Q: The target is a bacterial protein, Transcription regulator PadR N-terminal domain-containing protein. Its site puts nonpolar and aromatic side chains on helices next to a loop rich in arginine and glycine. How does a binder cover the greasy part while accommodating so much charge and exposed backbone?

The target sequence is: MSTPTIGSLELAALLAVARLGEEAYGLAIRRDLAARLGRDHSVGAIYTTLQRLEDKGLLTSHASAPLPVRGGRSRRHFTLTGAGTRALRAAQRQAVSMWAGVGLLGPEPA

The starting minibinder, 93 residues long, is: SYLRDARKVARDIIKEAEREIAKGKHLDALYALRSALKKFRAAIKKENLKAYRAAFGRIEDIVKNSKIDPEFKKKVRTAMAAINDLIYEFEHQ

A model of the two together, with the target as the first chain:
């Protein structure tokens, strides 16, 4: 049984969900990725990516409790599934392996 | 801003609806959906919460009850979730 193929933005989003824990709602994920990647992705791109990850069984979503205000609205929060956690662990091991023996010395060339 | 982002998401899904219309299937439902999406976007622009909720509900009903392409239905639902979250942030800012 093979692991679903995941793209680079999908991997980044999975990591953001892991970092954010209980605060992993779509706009928080977008903000986290902007800080980590140094660039913004559109709201549409982030929500499309999250939907693809859910379709692949790597994330699940649920409505949060409404805010304690009149007419309070809930947000969708995302959680890693077991498959999502395994995909992250596999990606981490692969990254360690792929970086092994690669030396980047000194400042970047001008 | 949250409202500008919400209007952009709405604009983009309206463009997707127009592409679906060009395919020539399920036209009654697609025309109704495009009309509801345009009213939804206008309600966001005018900050009209009553019109917003009415359009939101109509879009949900059309998506639920129609034979529109399932992949396109999913795009509509994704856009609606994104807009809902953006309006949530706008209201609580």

A: It mainly uses its fourth helix. All the structures and binding outcomes here are computed, and none is measured. The binder's Thr78, Ala82, Asp85 and Leu86 lie across the target's Leu27, Val43 and Tyr47, while its Asn84 and Tyr88 meet the loop. From the first helix, binder Asp5 and Val9 reach target Val43, and Asp5 forms a salt bridge with target Arg30.

Q: The first round mutates the binder with D85Y. Asp85 rests against the target's Leu27 and Tyr47 and hydrogen-bonds to the latter. What does tyrosine do?

A: It brings a large predicted loss, and the binder can no longer be placed with confidence. The ring may be too bulky, or the carboxylate may be needed; this mutation cannot separate the two.

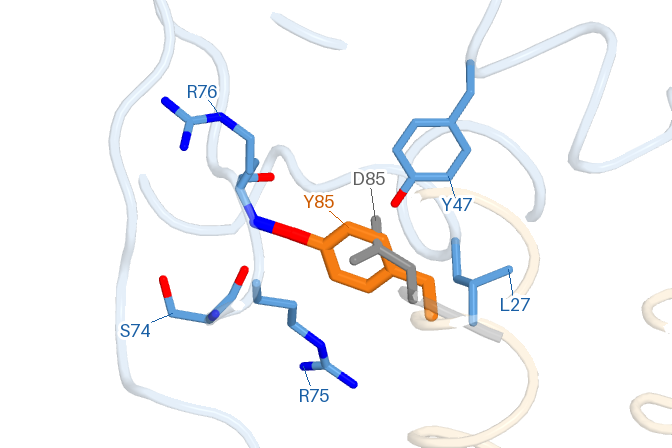
D85Y near target Leu27, Tyr47 and Arg76, with the old side chain gray, the new one orange and target residues blue. Each close-up shows one of several predicted models, with close polar atoms joined by dashes; the text goes by what most predictions agree on, which may be fewer bonds.

Q: D85V replaces the same aspartate, and its hydrogen bond, with something compact and nonpolar. How does that compare with the start?

A: It ranks far worse, again without a reliable bound arrangement. Valine is close to aspartate in size, so bulk alone is unlikely to be the explanation. The starting design remains the current lead.

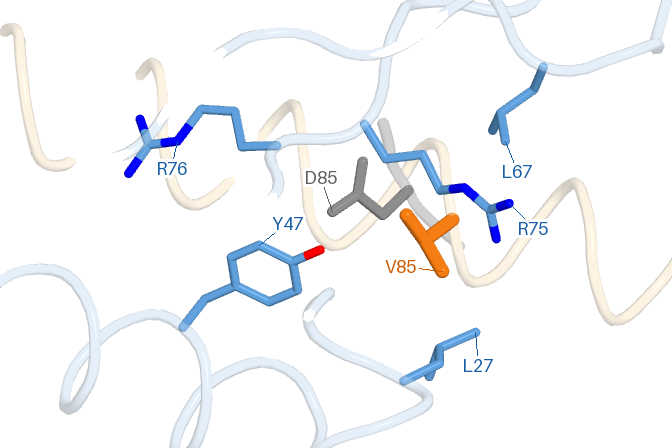
D85V with target Leu27, Tyr47, Arg75 and Arg76.

Q: Binder Ala81, one turn earlier on the fourth helix, only grazes target Tyr47. What happens with A81T?

A: Computed binding goes up, and this becomes the current lead. Thr81 packs against the target's Tyr47 and Arg76, and binder Asp85 gains contact with target Arg75. The somewhat larger side chain probably fills space that alanine leaves empty.

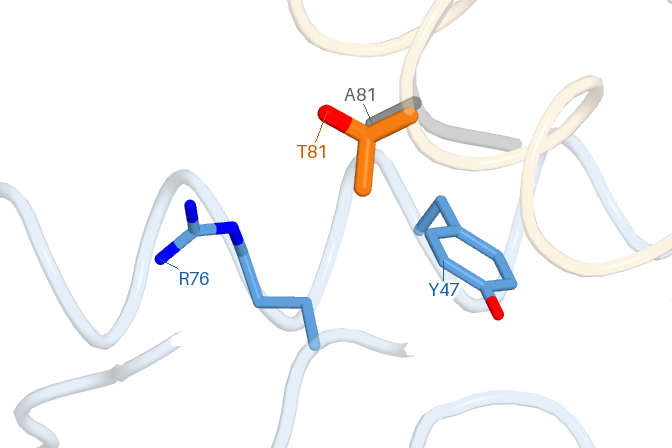
A81T beside target Tyr47 and Arg76.

Q: Near the end of that helix, binder Glu89 lies against target Leu27 and forms a salt bridge with target Arg75. What about E89A?

A: The ranking is essentially unchanged, so the mutation is not kept. Ala89 loses the bridge and hardly reaches Leu27, while binder Ile87 picks up contact with target Arg73. Either the glutamate's bridge is worth little, or the new contact offsets its loss.

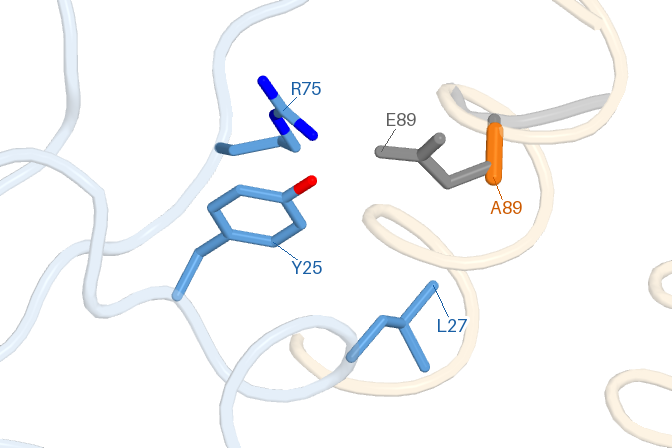
E89A with target Tyr25, Leu27 and Arg75.

Q: E89D keeps the charge that pairs with target Arg75 but shortens the side chain by a methylene. How does it fare?

A: It is predicted to bind better, and it joins A81T in the current lead. Asp89 retains the salt bridge and the contact with target Leu27, and now both packs against and hydrogen-bonds to target Tyr25. Among other shifts, binder Asn84 meets target Gly72 and gives up a hydrogen bond to target Arg73. The shorter acid plausibly holds its carboxylate where it can serve both Tyr25 and Arg75, with less flexibility to surrender.

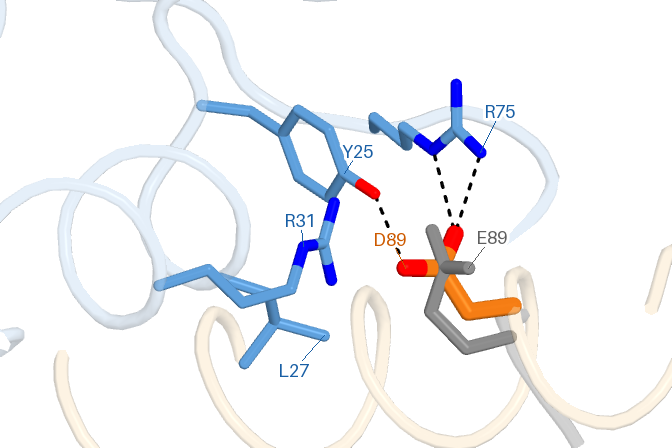
E89D among target Tyr25, Leu27, Arg31 and Arg75.

Q: Binder Asn84, also on the fourth helix, now touches target Gly72 and hydrogen-bonds to the backbone of target Ser74. What does N84H give?

A: A predicted loss, so asparagine stays. His84 lies against target Arg73 without the backbone bond. Binder Asp85 also loses its bond to the backbone of target Arg76, and binder Tyr88 loses contact with the target's Arg73 and Ser74. The ring seems to disturb how the loop sits along the helix.

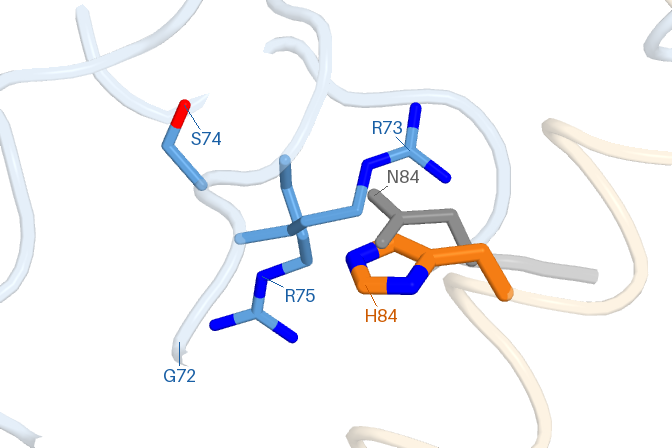
N84H by the target loop from Gly72 to Arg75.

Q: The next round is L86F. That fourth-helix leucine sits on the target's Leu27 and Val43. How does an aromatic side chain do on this nonpolar patch?

A: The modelled interface deteriorates sharply. Phe86 touches the same residues, but binder Asp5 parts from the target's Arg30 and Val43, and binder Lys74 stops packing against target Asp55. The larger group probably props the two surfaces apart.

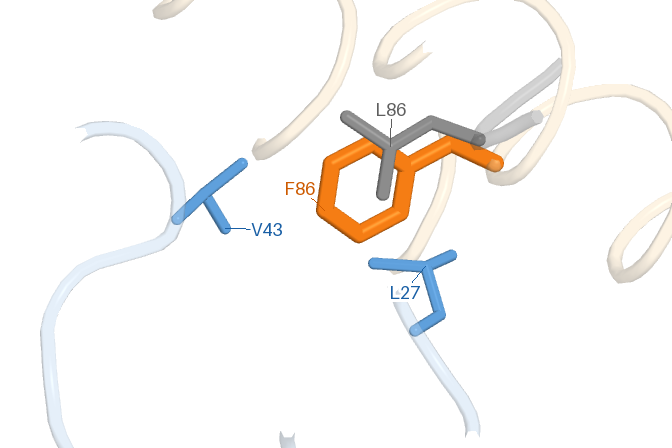
L86F with target Leu27 and Val43.

Q: On the binder's third helix, Phe56 covers the target's Gly71 and Gly72. What follows from F56H?

A: Computed binding holds about level, and the current lead is unchanged. His56 keeps the Gly71 contact but not the one with Gly72, and binder Lys74 no longer packs against target Asp55. Fully covering the glycines apparently matters little.

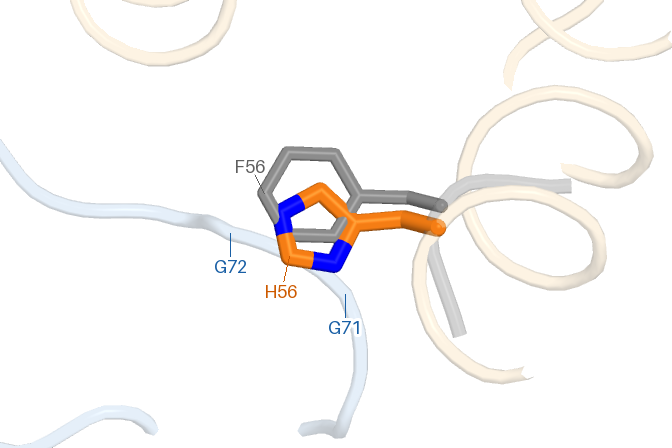
F56H next to target Gly71 and Gly72.

Q: In the current lead, binder Asp85 contacts the target's Tyr25, Leu27, Tyr47 and Arg75, with hydrogen bonds to Tyr47 and the Arg76 backbone. What if D85T puts a hydroxyl there?

A: Computed binding goes down steeply, and no dependable pose emerges from which to read new contacts. Being small and polar is apparently not enough. Threonine is branched and uncharged, and it probably cannot reproduce the way a carboxylate accepts hydrogen bonds from different directions.

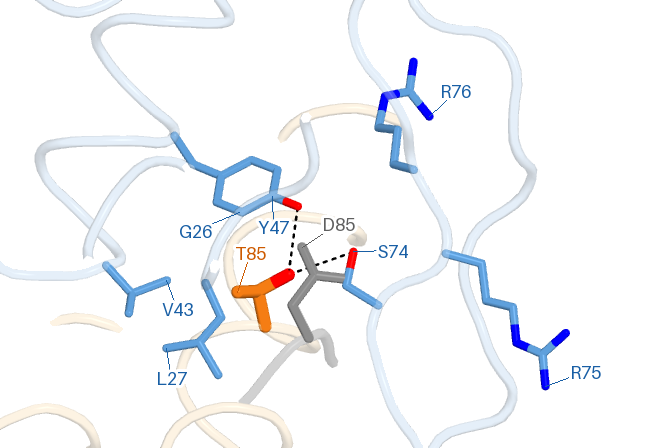
D85T amid target Leu27, Tyr47, Arg75 and Arg76.

Q: R53E reverses a charge on the third helix, where binder Arg53 just brushes target Gly71. Does that matter beside an arginine-rich loop?

A: It ranks about the same and is not carried forward. Glu53 makes only glancing contact with target Arg73, and binder Asn84 slips off target Gly72. A complementary charge likely offers little when it forms no close pair.

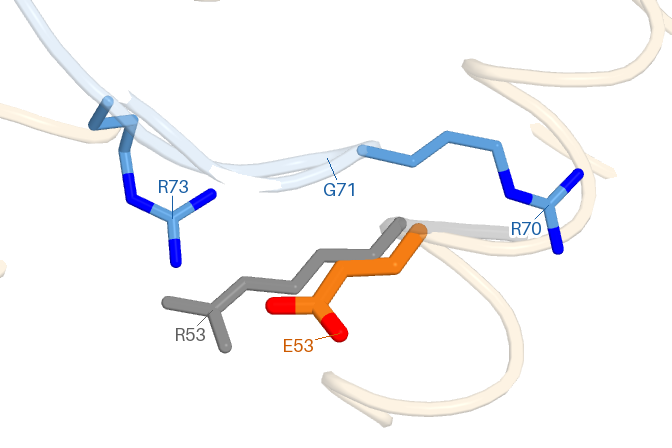
R53E near target Arg70, Gly71 and Arg73.

Q: Binder Asp89 engages the target's Tyr25, Leu27 and Arg75. What is the result of D89V?

A: That variant is predicted to bind worse. Val89 still touches Leu27, but the hydrogen bond and salt bridge disappear, along with some packing by the binder's Lys74 and Asn84. Alanine roughly matches glutamate here, so the loss probably reflects giving up aspartate's particular fit.

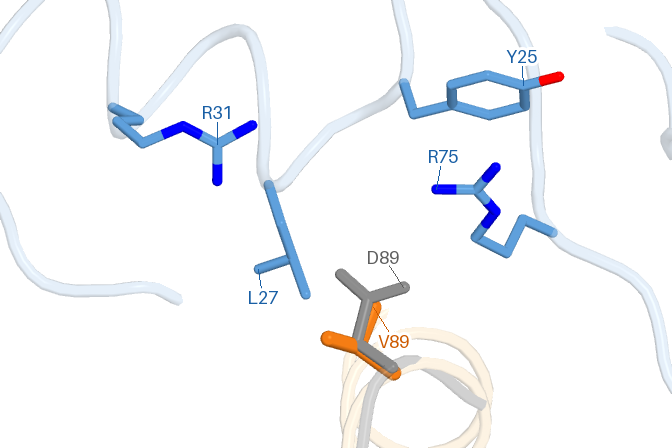
D89V with target Tyr25, Leu27, Arg31 and Arg75.

Q: F56Y adds a hydroxyl to the binder ring lying over target Gly71 and Gly72. Where does it rank?

A: About even with the current lead, which keeps phenylalanine. Tyr56 has no persistent contact with the target, and binder Lys74 loses packing against the target's Gln51 and Asp55. Together with the histidine result, this suggests that position 56 contributes little.

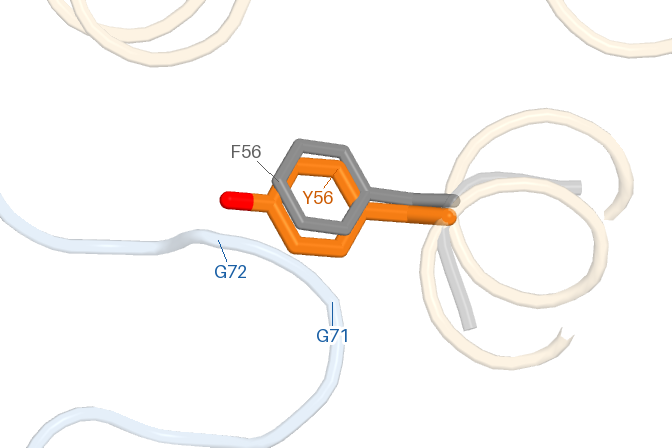
F56Y alongside target Gly71 and Gly72.

Q: And D85W, which puts an indole in place of the aspartate bonded to target Tyr47 and the target's Arg76 backbone?

A: The predicted loss is large, and the binder's placement becomes uncertain. Tyrosine, valine, threonine and tryptophan differ widely in size and polarity, yet all fare badly. The simplest inference is that this spot needs the carboxylate that each removes.

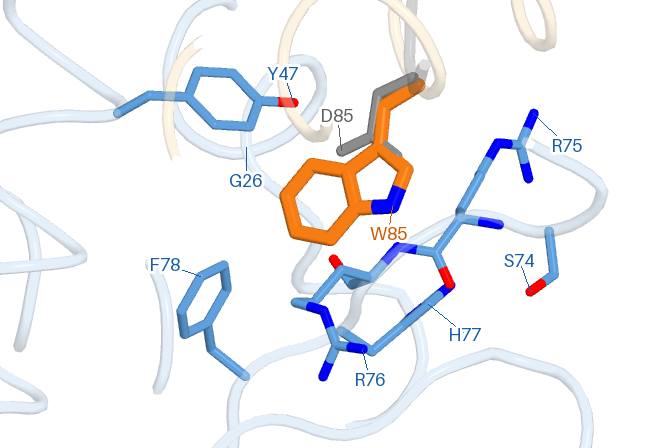
D85W laid onto the earlier design's pose, with target Tyr47, Arg75, Arg76 and Phe78.

Q: Binder Ala82, on the fourth helix, rests on target Tyr47. What does A82V do with two more carbons?

A: It ranks far worse. Val82 reaches target Val43 as well as Tyr47, and the binder's Arg53 and Asn84 gain loop contacts. However, the binder's Asp5 and Val9 both leave Val43, and the salt bridge to target Arg30 breaks. Valine appears to win its own contact by displacing the first helix from the target.

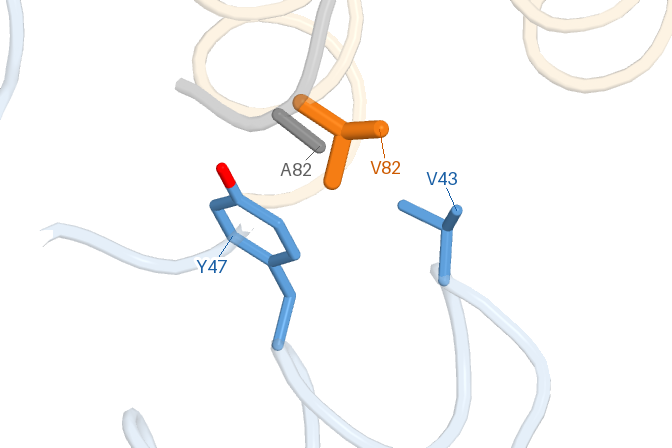
A82V beside target Val43 and Tyr47.

Q: A82L swaps the same alanine on target Tyr47 for a longer side chain that branches farther from the backbone. How does that go?

A: The modelled interface deteriorates greatly. Leu82 also touches the target's Val43 and Tyr47, and the same first-helix contacts vanish. With two shapes giving one pattern, the likely cause is lack of room.

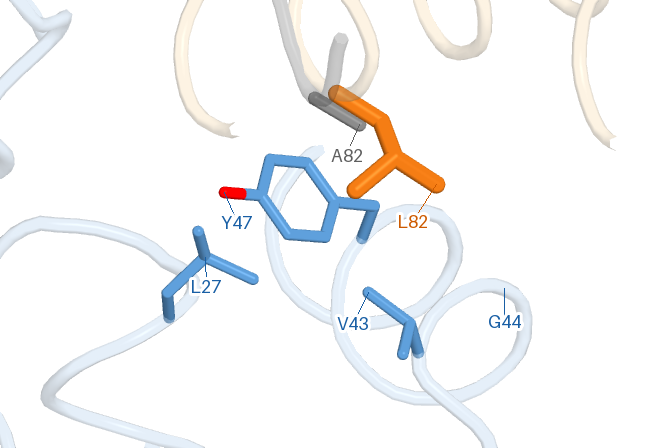
A82L with target Leu27, Val43, Gly44 and Tyr47.

Q: D89R puts a long, positive side chain where binder Asp89 bonds to the target's Tyr25 and Arg75. What is predicted?

A: Computed binding goes down a long way. Arg89 keeps contact with target Leu27 but brings its charge close to the target's Arg31 and Arg75. Repulsion on top of the lost bonds would explain a heavier penalty than valine's.

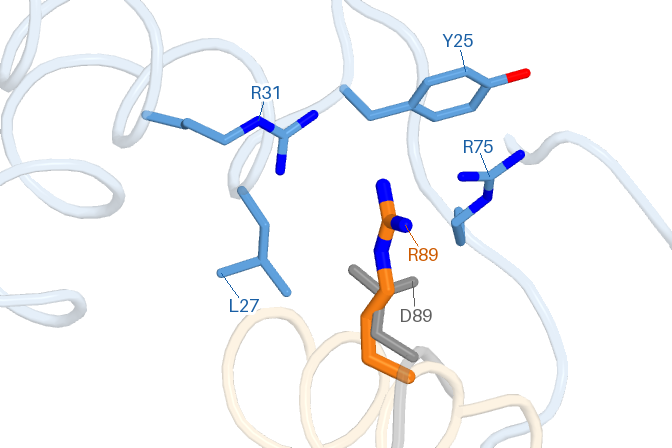
D89R near target Tyr25, Leu27, Arg31 and Arg75.

Q: What about D89W, offering a broad neutral ring to the aspartate's target partners, Tyr25, Leu27 and Arg75?

A: It is predicted to bind far worse. Trp89 lies against Arg75 alone, and binder Asp85 loses both its Leu27 contact and its bond to the backbone of target Arg76. The indole probably unsettles this neighbouring aspartate, besides removing the polar bonds at its own position.

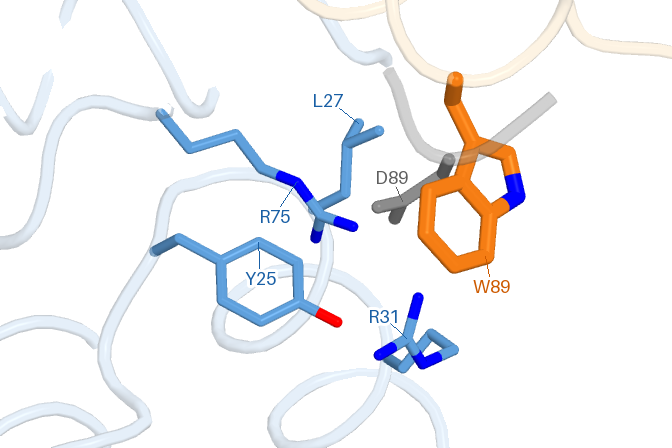
D89W among target Tyr25, Leu27, Arg31 and Arg75.

Q: Which design comes out best overall?

A: The one carrying A81T and E89D, which ranks far better than the start and has a confidently predicted interface.

Its sequence is: SYLRDARKVARDIIKEAEREIAKGKHLDALYALRSALKKFRAAIKKENLKAYRAAFGRIEDIVKNSKIDPEFKKKVRTAMTAINDLIYDFEHQ

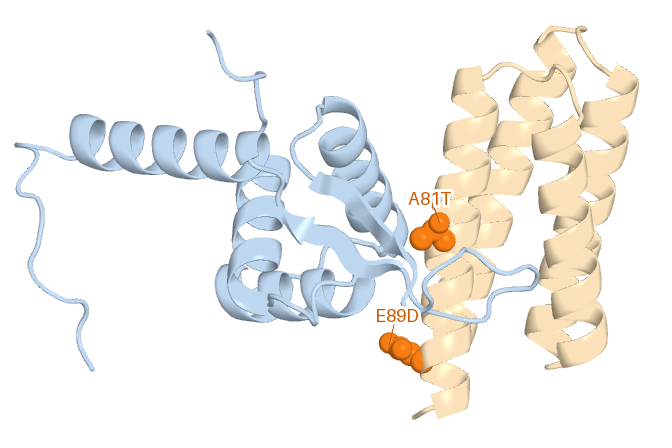
The whole final complex, with the target pale blue, the binder pale orange and the A81T and E89D side chains as orange spheres.

Q: So what does this target want from a binder?

A: The predictions favor a closely fitted helix with two short acids. Binder Asp85 bonds to target Tyr47 and the target's Arg76 backbone, and tolerates none of the replacements tried. Binder Asp89 links the target's Tyr25 and Arg75, and does better than glutamate. Around them, the binder is best served by threonine at 81 for packing, asparagine at 84 for the loop backbone, alanine at 82, and leucine at 86 on the nonpolar patch.

They disfavor extra bulk at binder positions 82 and 86, which goes with lost first-helix contacts, and a nonpolar, bulky or positive replacement for Asp89. Binder positions 53 and 56 are indifferent to the mutations tried. The binder's Asp5, Val9, Asp61, Lys74, Thr78 and Tyr88 also contact the target in the final model, but no round tests them directly.